Side-chain swaps in an antibody Fv against a GCN5-related N-acetyltransferase

The target was a bacterial GCN5-related N-acetyltransferase: MVFEEVEYRDEVELPREQVVNLYSQCGWSSAEKPDALLFALSNSQTVISAWHQNSLIGLGNAISDRALVVYYSNLLVLPSYQNMGVGREIMKRLQSRYIDFHQQILLAINSAAPFYEKLGFKHSRGVRPMWIYDDSDIDAVKKQ

The starting Fv, numbered sequentially along each chain, was: VH: EVTLKESGPALVKPTQTLTLTCTFSGFSLSTSGLSFGWIRQPPGKALEWLANIVIFDVKYYNPSLKNRLTISKDTSKNQVVLTMTNMDPVDTATYYCARVSSGYFNVWGQGTMVTVSS VL: DIQMTQSPSSLSASVGDRVTITCLASEDIKDFLAWYQQKPGKAPKLLIYAAALLKSGVPSRFSGSGSGTDYTLTISSLQPEDFATYYCQQDRSFSLTFGGGTKVEIK

Here is the predicted structure of the unmutated complex.
């Protein structure tokens, strides 16, 4: 019964303090740049947030050219709410908007790959992801 | 190509529950990923969205009507079902089902006229 | 709910005319906009999605433009088969809304 009370919302404008708290408790370095974090979320094409008793417990976002490609850049759930289906419900809602797109892309840490495979994502074949990163921001990726 | 056909009663009395069925056919290999919606149009008036059922059985309802609406999908029967409780004469309209693609309706059924009168 | 205001509600035009129809959203809808054509007694037909992308098979005389809150459907040279009612629809929110429609009539 507890998880039947989780509400999912599609507003991109989110409470600053709750967003920063969510990212901080999940160990994401973006919490240290709150203005940039909220700006990035408000410029995302889709943001799905999860709420329990009016508290923000998770979110995910999508960046898109609106026609061909979507990138799912963040998916996070408060540690106390993890492994209870919240992340999956967020992803289902994001994917429902982009099901007919040519490419749906994300980066997953190795331990999260089975979660995304159950949602229909496959490991890339014949192509390789490429990135440039700032070492000061890499700590959250390395910890994952 | 996907085709859609609505079926249900042409006449409903006030307070009764309307059940409409949309039968789809001509689907591709990934039919479990198909998404559908219901839209209505009162005579001479604008289109009004009612409900969508999208992949993974995620459901969305028009907020002004959500207490009265239920949408479900049965892929084994190639059907989408809309139920609307407590019908009123103002609910007289043509009811359409449509295939949803990323939030817009790319294929429509022909519609079925439902008259609500005492 | 996101309100969609269409203008004009009706217009009269001749074959060959350039016709424009405007749709105004109550907030930024990030190009999550579709246009539909409906002839009397028929189901609507999708013309344009993502504000500017033509559905396959739609004649190139139809075009969509705009961004943010202001969107326009243009028919560059009106044909006899284009006399119909046109609707915009936003899907920025999962609570979808249509505009009130624009009836294009023969002059």
């Amino acid at each position: 019964m507890v998880f039947e009370e989780v509400e999912y919302r599609d507003e991109v404008e989110l409470p600053r303090e709750q967003v920063v708290n969510l990212y901080s408790q999940c160990g994401w370095s973006s919490a240290e740049k709150p203005d940039a974090l909220l700006f990035a979320l408000s410029n995302s094409q889709t943001v799905i947030s999860a709420w329990h008793q009016n508290s923000l417990i998770g979110l995910g976002n999508a960046i898109s050219d609106r026609a061909l490609v979507v990138y799912y850049s963040n998916l996070l759930v408060l540690p106390s709410y993890q492994n209870m289906g919240v992340g999956r419900e967020i992803m289902k809602r994001l994917q429902s908007r982009y099901i007919d797109f040519h490419q749906q892309i994300l980066l997953a840490i190795n331990s999260a790959a089975p979660f995304y495979e159950k949602l229909g994502f496959k490991h890339s074949r014949g192509v390789r992801p490429m990135w440039i990163y700032d070492d000061s921001d890499i700590d959250a990726v390395k910890k994952q | 190509e996907v085709t859609l056909k609505e079926s249900g009663p042409a006449l409903v009395k006030p307070t009764q529950t309307l059940t409409l069925t949309c039968t789809f056919s001509g689907f591709s290999l990934s039919t479990s990923g198909l998404s559908f919606g219901w839209i209505r149009q009162p005579p001479g008036k604008a289109l009004e969205w009612l409900a969508n059922i999208v992949i993974f059985d995620v459901k969305y309802y028009n907020p002004s009507l959500k207490n009265r609406l239920t949408i479900s999908k049965d892929t084994s029967k190639n059907q989408v079902v809309l139920t609307m409780t407590n019908m009123d004469p103002v609910d007289t309209a043509t009811y359409y089902c449509a295939r949803v693609s990323s939030g817009y309706f790319n294929v429509w059924g022909q519609g079925t006229m439902v008259t609500v009168s005492s | 709910d996101i309100q969609m205001t269409q203008s004009p509600s009706s217009l009269s035009a001749s074959v060959g005319d350039r016709v424009t129809i405007t749709c105004l959203a109550s907030e930024d809808i990030k190009d999550f906009l579709a246009w539909y054509q409906q002839k009397p007694g028929k189901a609507p037909k999708l013309l344009i999605y993502a504000a500017a992308l033509l559905k396959s098979g739609v004649p190139s005389r139809f075009s969509g433009s705009g961004s943010g809150t202001d969107y326009t459907l243009t028919i560059s040279s009106l044909q006899p088969e284009d006399f119909a009612t046109y609707y915009c629809q936003q899907d920025r929110s999962f609570s979808l809304t249509f505009g009130g429609g624009t009836k294009v009539e023969i002059k």

All structures and binding outcomes here came from prediction, and none was measured.

The first candidate combined heavy Val54Tyr, heavy Val58Tyr and light Phe94Trp, and was predicted to destabilize the complex. Neither it nor the starting Fv could be placed reliably on the target, so contacts offered no explanation. The starting Fv remained the template, meaning the best design so far, on which each new candidate was built.

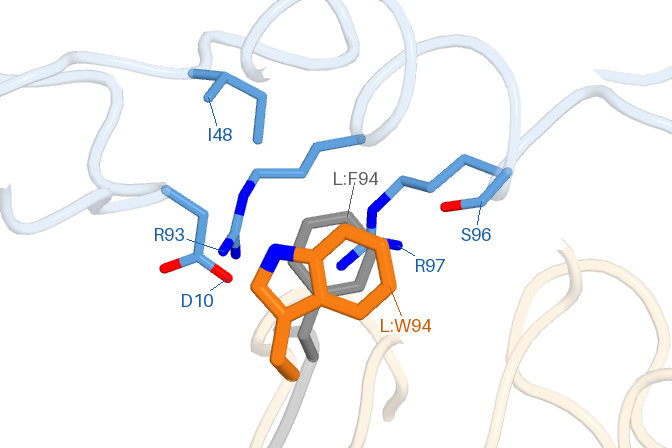
Light Phe94Trp, with the old side chain in gray, the new one in orange, and target residues including Asp10, Arg93 and Arg97 in blue. Dashes in these pictures mark polar contacts in a single prediction; some don't hold up in repeat predictions, and the text doesn't count them.

Heavy Val58Tyr alone, in CDR-H2, was also predicted to destabilize the complex. The binding position stayed uncertain, and the swap was dropped.

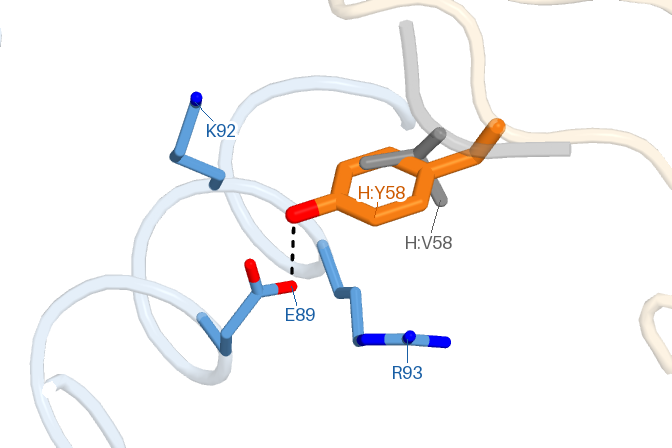
Heavy Val58Tyr with target Glu89, Lys92 and Arg93.

Light Ala50Trp, in CDR-L2, was likewise predicted to be destabilizing and was set aside. Again there was no dependable structure to interpret.

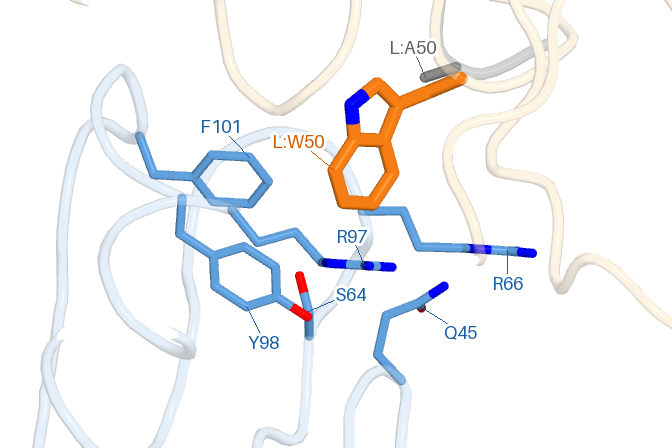
Light Ala50Trp with target Arg66, Tyr98 and Phe101.

Heavy Gly33Lys, Ile55Val and Val58Tyr together were predicted to stabilize the complex, and this candidate became the template. The Fv now had a defined position. Heavy Lys33 lay against target Ile99, and heavy Val55 against Ser96 and Ile99. Heavy Tyr58 hydrogen-bonded to target Glu89 and rested along Lys92 and Arg93 on the same helix. Since the tyrosine had been unfavorable alone, one or both of the other swaps probably mattered.

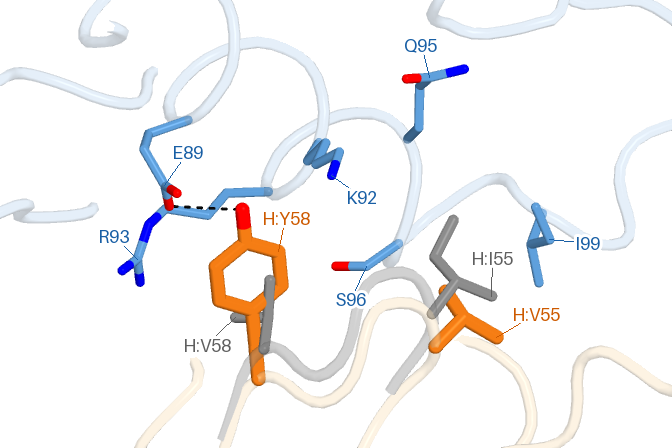
Heavy Val58Tyr and Ile55Val with target Glu89, Lys92, Arg93, Ser96 and Ile99.

Heavy Tyr58Leu was predicted to stabilize the complex further and was kept. Leucine gave up target Glu89 but still touched Lys92 and Arg93, whose long aliphatic stems may suit a compact hydrophobic partner. Elsewhere, light Arg92 moved its hydrogen bond from the backbone of target Gln45 to that of Asp10, which may also have contributed.

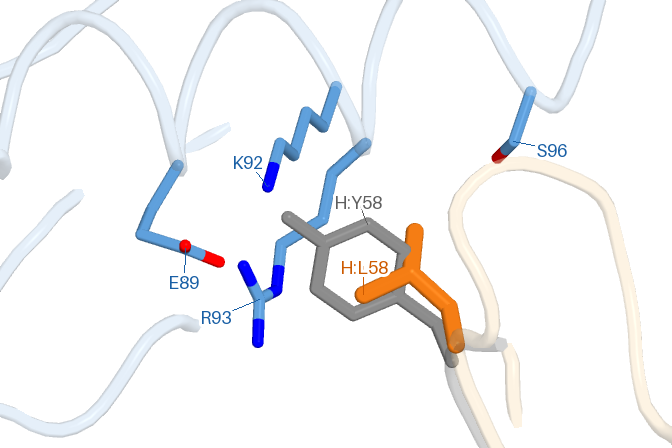
Heavy Tyr58Leu with target Glu89, Lys92 and Arg93.

Pairing heavy Tyr60Asp with light Ala50Trp was predicted to destabilize the complex greatly, and neither was kept. Heavy Tyr60 had grazed target Arg93 and Ser96, whereas aspartate found no lasting contact. Light Ala50 had only brushed target Arg66, while tryptophan lay against Arg66, Tyr98 and Phe101. A stranded charge or an oversized ring could have been responsible, but the pair did not separate them.

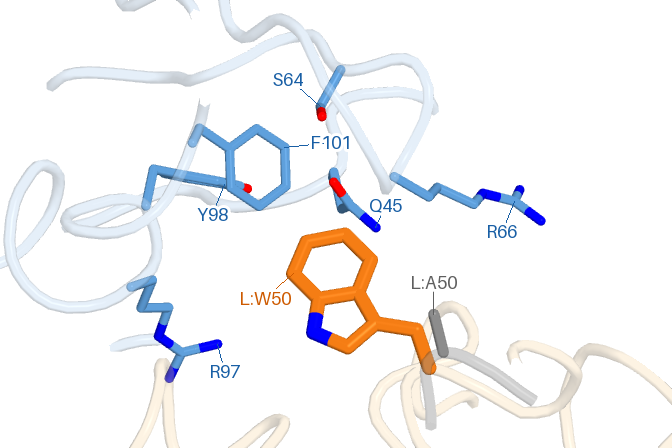
Light Ala50Trp with target Arg66, Tyr98 and Phe101.

Heavy Val54Tyr with light Phe32Gln was predicted to stabilize the complex, giving a new template. Heavy Tyr54 settled against target Ser96, which valine had scarcely reached. In CDR-L1, light Gln32 lost the ring's contact with target Arg97 but added a hydrogen bond to Gln45, a natural partner for an amide. Hydrogen bonds also appeared from heavy Tyr60 to target Arg93 and from the light Lys30 backbone to target Gln45. Neither swap could be credited alone.

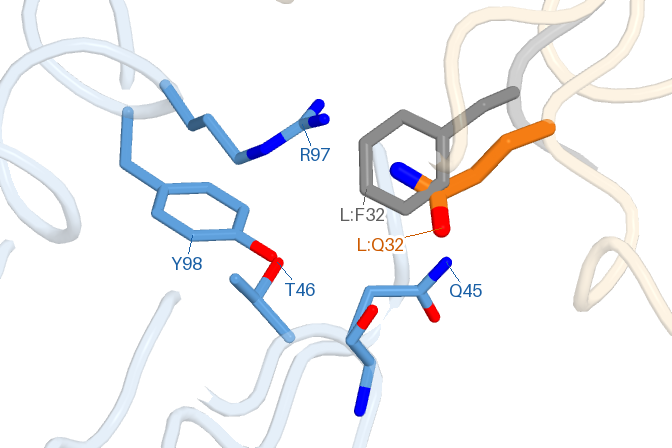
Light Phe32Gln with target Gln45 and Arg97.

For heavy Lys33Phe with heavy Ser102Glu, the prediction was a large destabilization, so the template stood. Heavy Phe33 lost the lysine's contact with target Ile99. In CDR-H3, heavy Glu102 touched target Phe101 but lacked the serine's hydrogen bond to the Arg97 backbone, perhaps because a carboxylate cannot donate one. Light Arg92 also left target Asp10 for the backbone of Ser44 and Gln45.

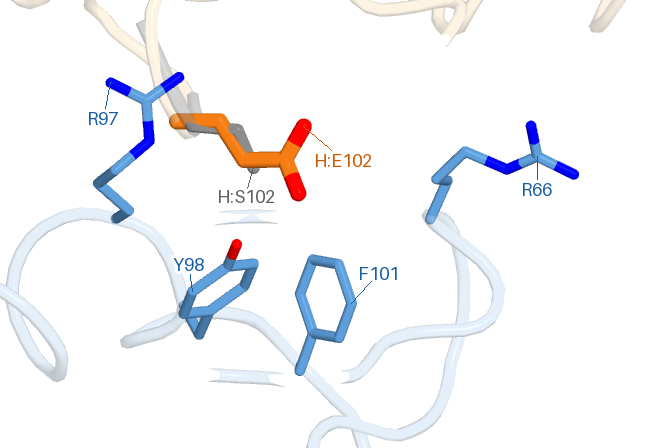
Heavy Ser102Glu with target Arg97 and Phe101.

Light Phe94Trp, now tried alone in CDR-L3, was predicted to destabilize the complex severely and was discarded. Tryptophan retained the contacts with target Asp10, Arg93 and Arg97, reached Ile48 and added a hydrogen bond to Asp10. However, light Arg92 and Ser93 lost their hydrogen bonds to that aspartate, and the Arg92 salt bridge went too. The larger ring apparently made its contacts at its neighbors' expense.

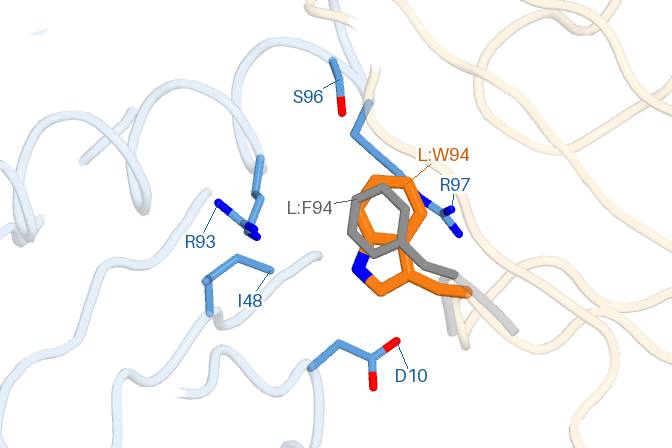
Light Phe94Trp with target Asp10, Ile48, Arg93 and Arg97.

The candidate carrying heavy Leu58Val and light Phe94Leu was predicted to destabilize the complex and went no further. Heavy Val58 still met target Lys92 and Arg93 and added Ser96. Light Leu94 no longer reached target Arg93, and heavy Tyr60 lost its hydrogen bond there. A looser hold on that arginine was a plausible cause, though either swap could have contributed.

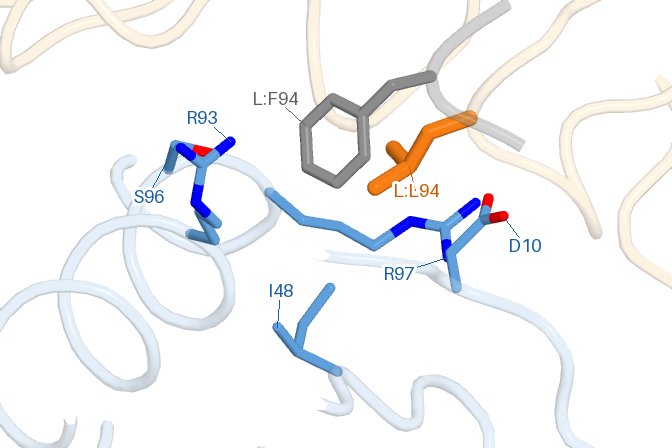
Light Phe94Leu with target Asp10, Arg93 and Arg97.

Light Asp31Arg with light Gln32Phe was predicted to be strongly destabilizing, leaving the template unchanged. The first swap replaced a salt bridge to target Arg66 with two positive charges side by side. The second removed the hydrogen bond to target Gln45. Both changes looked unfavorable, as did the loss of the salt bridge between light Arg92 and target Asp10, but their shares were unknown.

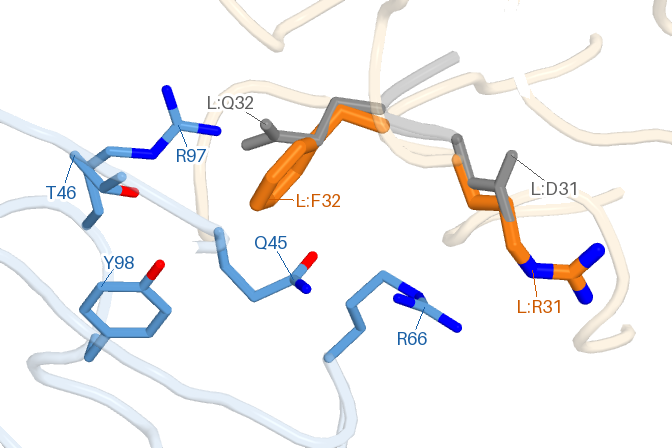
Light Asp31Arg and Gln32Phe with target Gln45 and Arg66.

Light Arg92Val was predicted to destabilize the complex and was not adopted. Its backbone still hydrogen-bonded to target Arg97, but a short nonpolar side chain could supply neither the salt bridge to Asp10 nor the hydrogen bond to that residue's backbone. Those losses probably mattered, and light Phe94 also slipped off target Arg93.

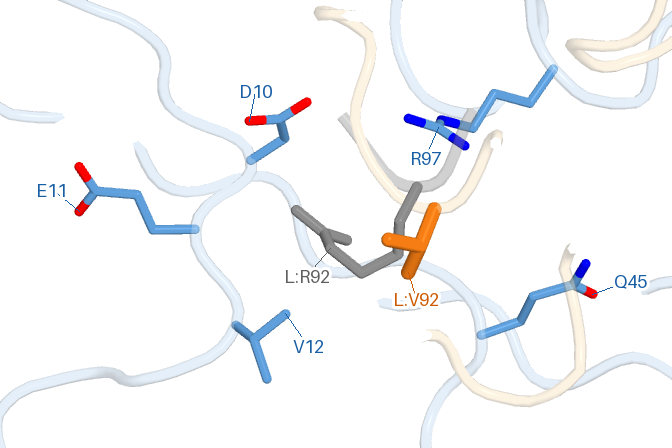
Light Arg92Val with target Asp10 and Arg97.

The reversal heavy Leu58Tyr was predicted to be destabilizing, so leucine stayed. Tyrosine regained its hydrogen bond to target Glu89, but heavy Phe56 lost contact with target Gln95 and light Lys30 changed partners. As in the earlier comparison, reaching Glu89 did not seem to repay the cost of fitting the ring.

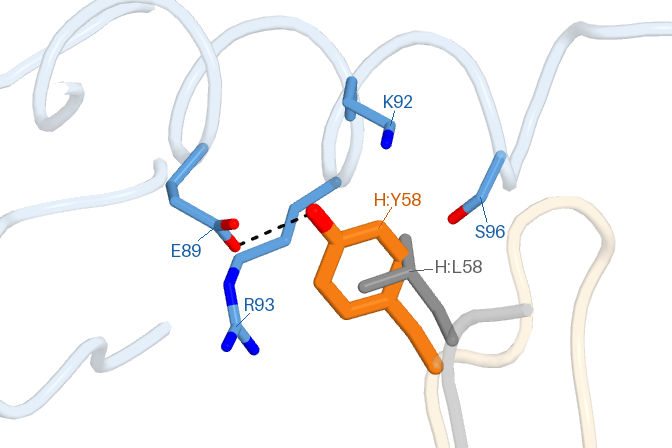
Heavy Leu58Tyr with target Glu89, Lys92 and Arg93.

Light Phe94Tyr was predicted to destabilize the complex and was dropped. Tyrosine touched target Ile48 and hydrogen-bonded to the Arg93 backbone, but lost the phenylalanine's packing against that arginine. Heavy Phe56 again parted from target Gln95. Even an added hydroxyl seemed enough to disturb the fit.

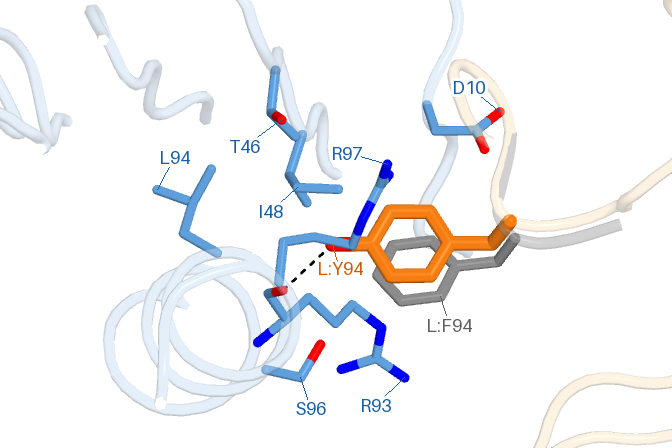
Light Phe94Tyr with target Asp10, Ile48, Arg93 and Arg97.

Light Asp31Gly was predicted to stabilize the complex and entered the template. The salt bridge to target Arg66 disappeared, and the backbones of light Gly31 and Ala50 hydrogen-bonded to that arginine instead. Light Lys30 gained contact with target Val12, while heavy Ser101 lost a hydrogen bond to target Asp100. Removing the side chain may have let Arg66 approach the binder's main chain.

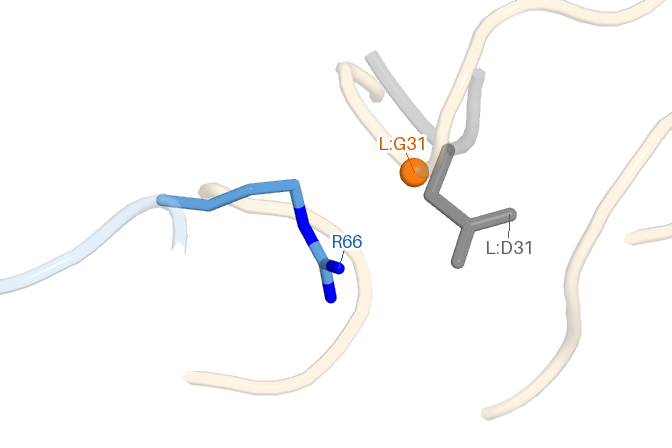
Light Asp31Gly with target Arg66.

Heavy Ser101Tyr was predicted to leave stability about the same, and the template kept serine. The ring leaned on target Asp100, which serine had only skimmed, but an aromatic face probably gains little from a carboxylate.

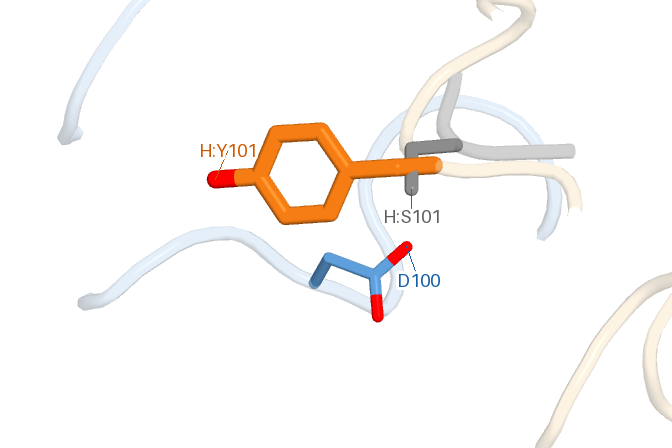
Heavy Ser101Tyr with target Asp100.

Heavy Ser102Thr was also predicted to be roughly neutral and was not retained. Threonine traded the hydrogen bond to the target Arg97 backbone for packing against that residue, and heavy Ser101 regained its bond to target Asp100. The gains and the loss may have balanced.

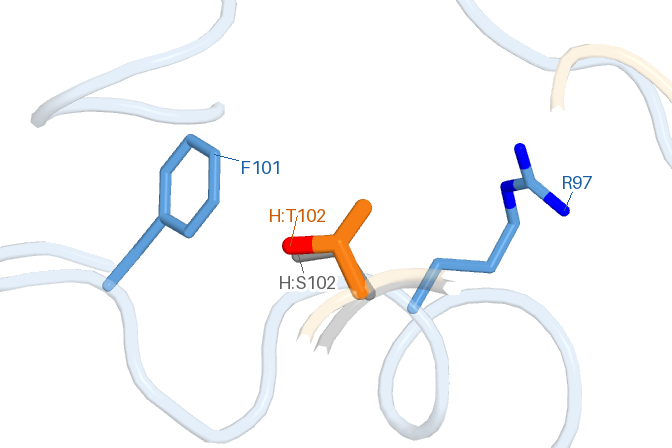
Heavy Ser102Thr with target Arg97 and Phe101.

The best design carried heavy Gly33Lys, Val54Tyr, Ile55Val and Val58Leu, with light Asp31Gly and Phe32Gln. It was predicted to form a far more stable complex than the starting Fv, and its interface was modelled with confidence.

Its sequence was: VH: EVTLKESGPALVKPTQTLTLTCTFSGFSLSTSKLSFGWIRQPPGKALEWLANIYVFDLKYYNPSLKNRLTISKDTSKNQVVLTMTNMDPVDTATYYCARVSSGYFNVWGQGTMVTVSS VL: DIQMTQSPSSLSASVGDRVTITCLASEDIKGQLAWYQQKPGKAPKLLIYAAALLKSGVPSRFSGSGSGTDYTLTISSLQPEDFATYYCQQDRSFSLTFGGGTKVEIK

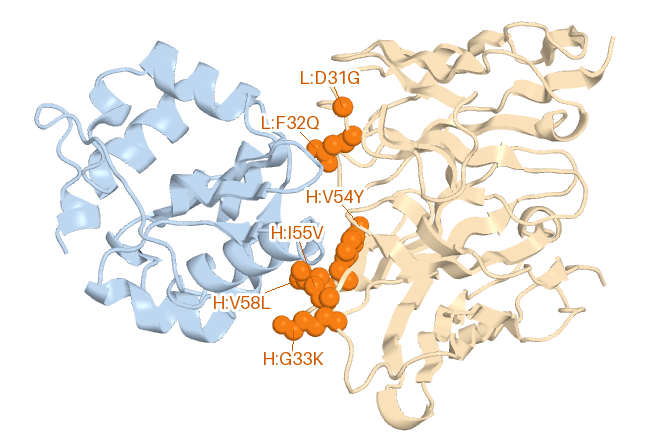
The whole final complex, with the target in pale blue, the binder in pale orange and the side chains that differ from the start as orange spheres.

Along the target helix from Lys92 to Arg97 and the following Ile99, the predictions favored close packing by the heavy chain, supplied by Lys33, aromatic Tyr54 and Phe56, and aliphatic Val55 and Leu58. Heavy Tyr60 and Ser102 added hydrogen bonds, and threonine was tolerated at 102. Among the packing residues, only the preference for leucine over tyrosine at heavy 58 was isolated in a defined complex.

On the light chain, the predictions favored Arg92 and Ser93 as polar partners for target Asp10, with Phe94 lying against target Arg93 and Arg97. They also favored glycine at light 31, whose backbone met target Arg66, and designs in which light Lys30 and Gln32 hydrogen-bonded around target Ser42 and Gln45. They disfavored larger rings at light 94 and valine at light 92. Less certainly, because the swaps came in pairs, they disfavored a positive charge facing target Arg66, acids at heavy 60 and 102, and bulky rings at heavy 33 and light 50. Overall, they favored side chains that preserved their neighbors' interactions over ones that merely added contacts of their own.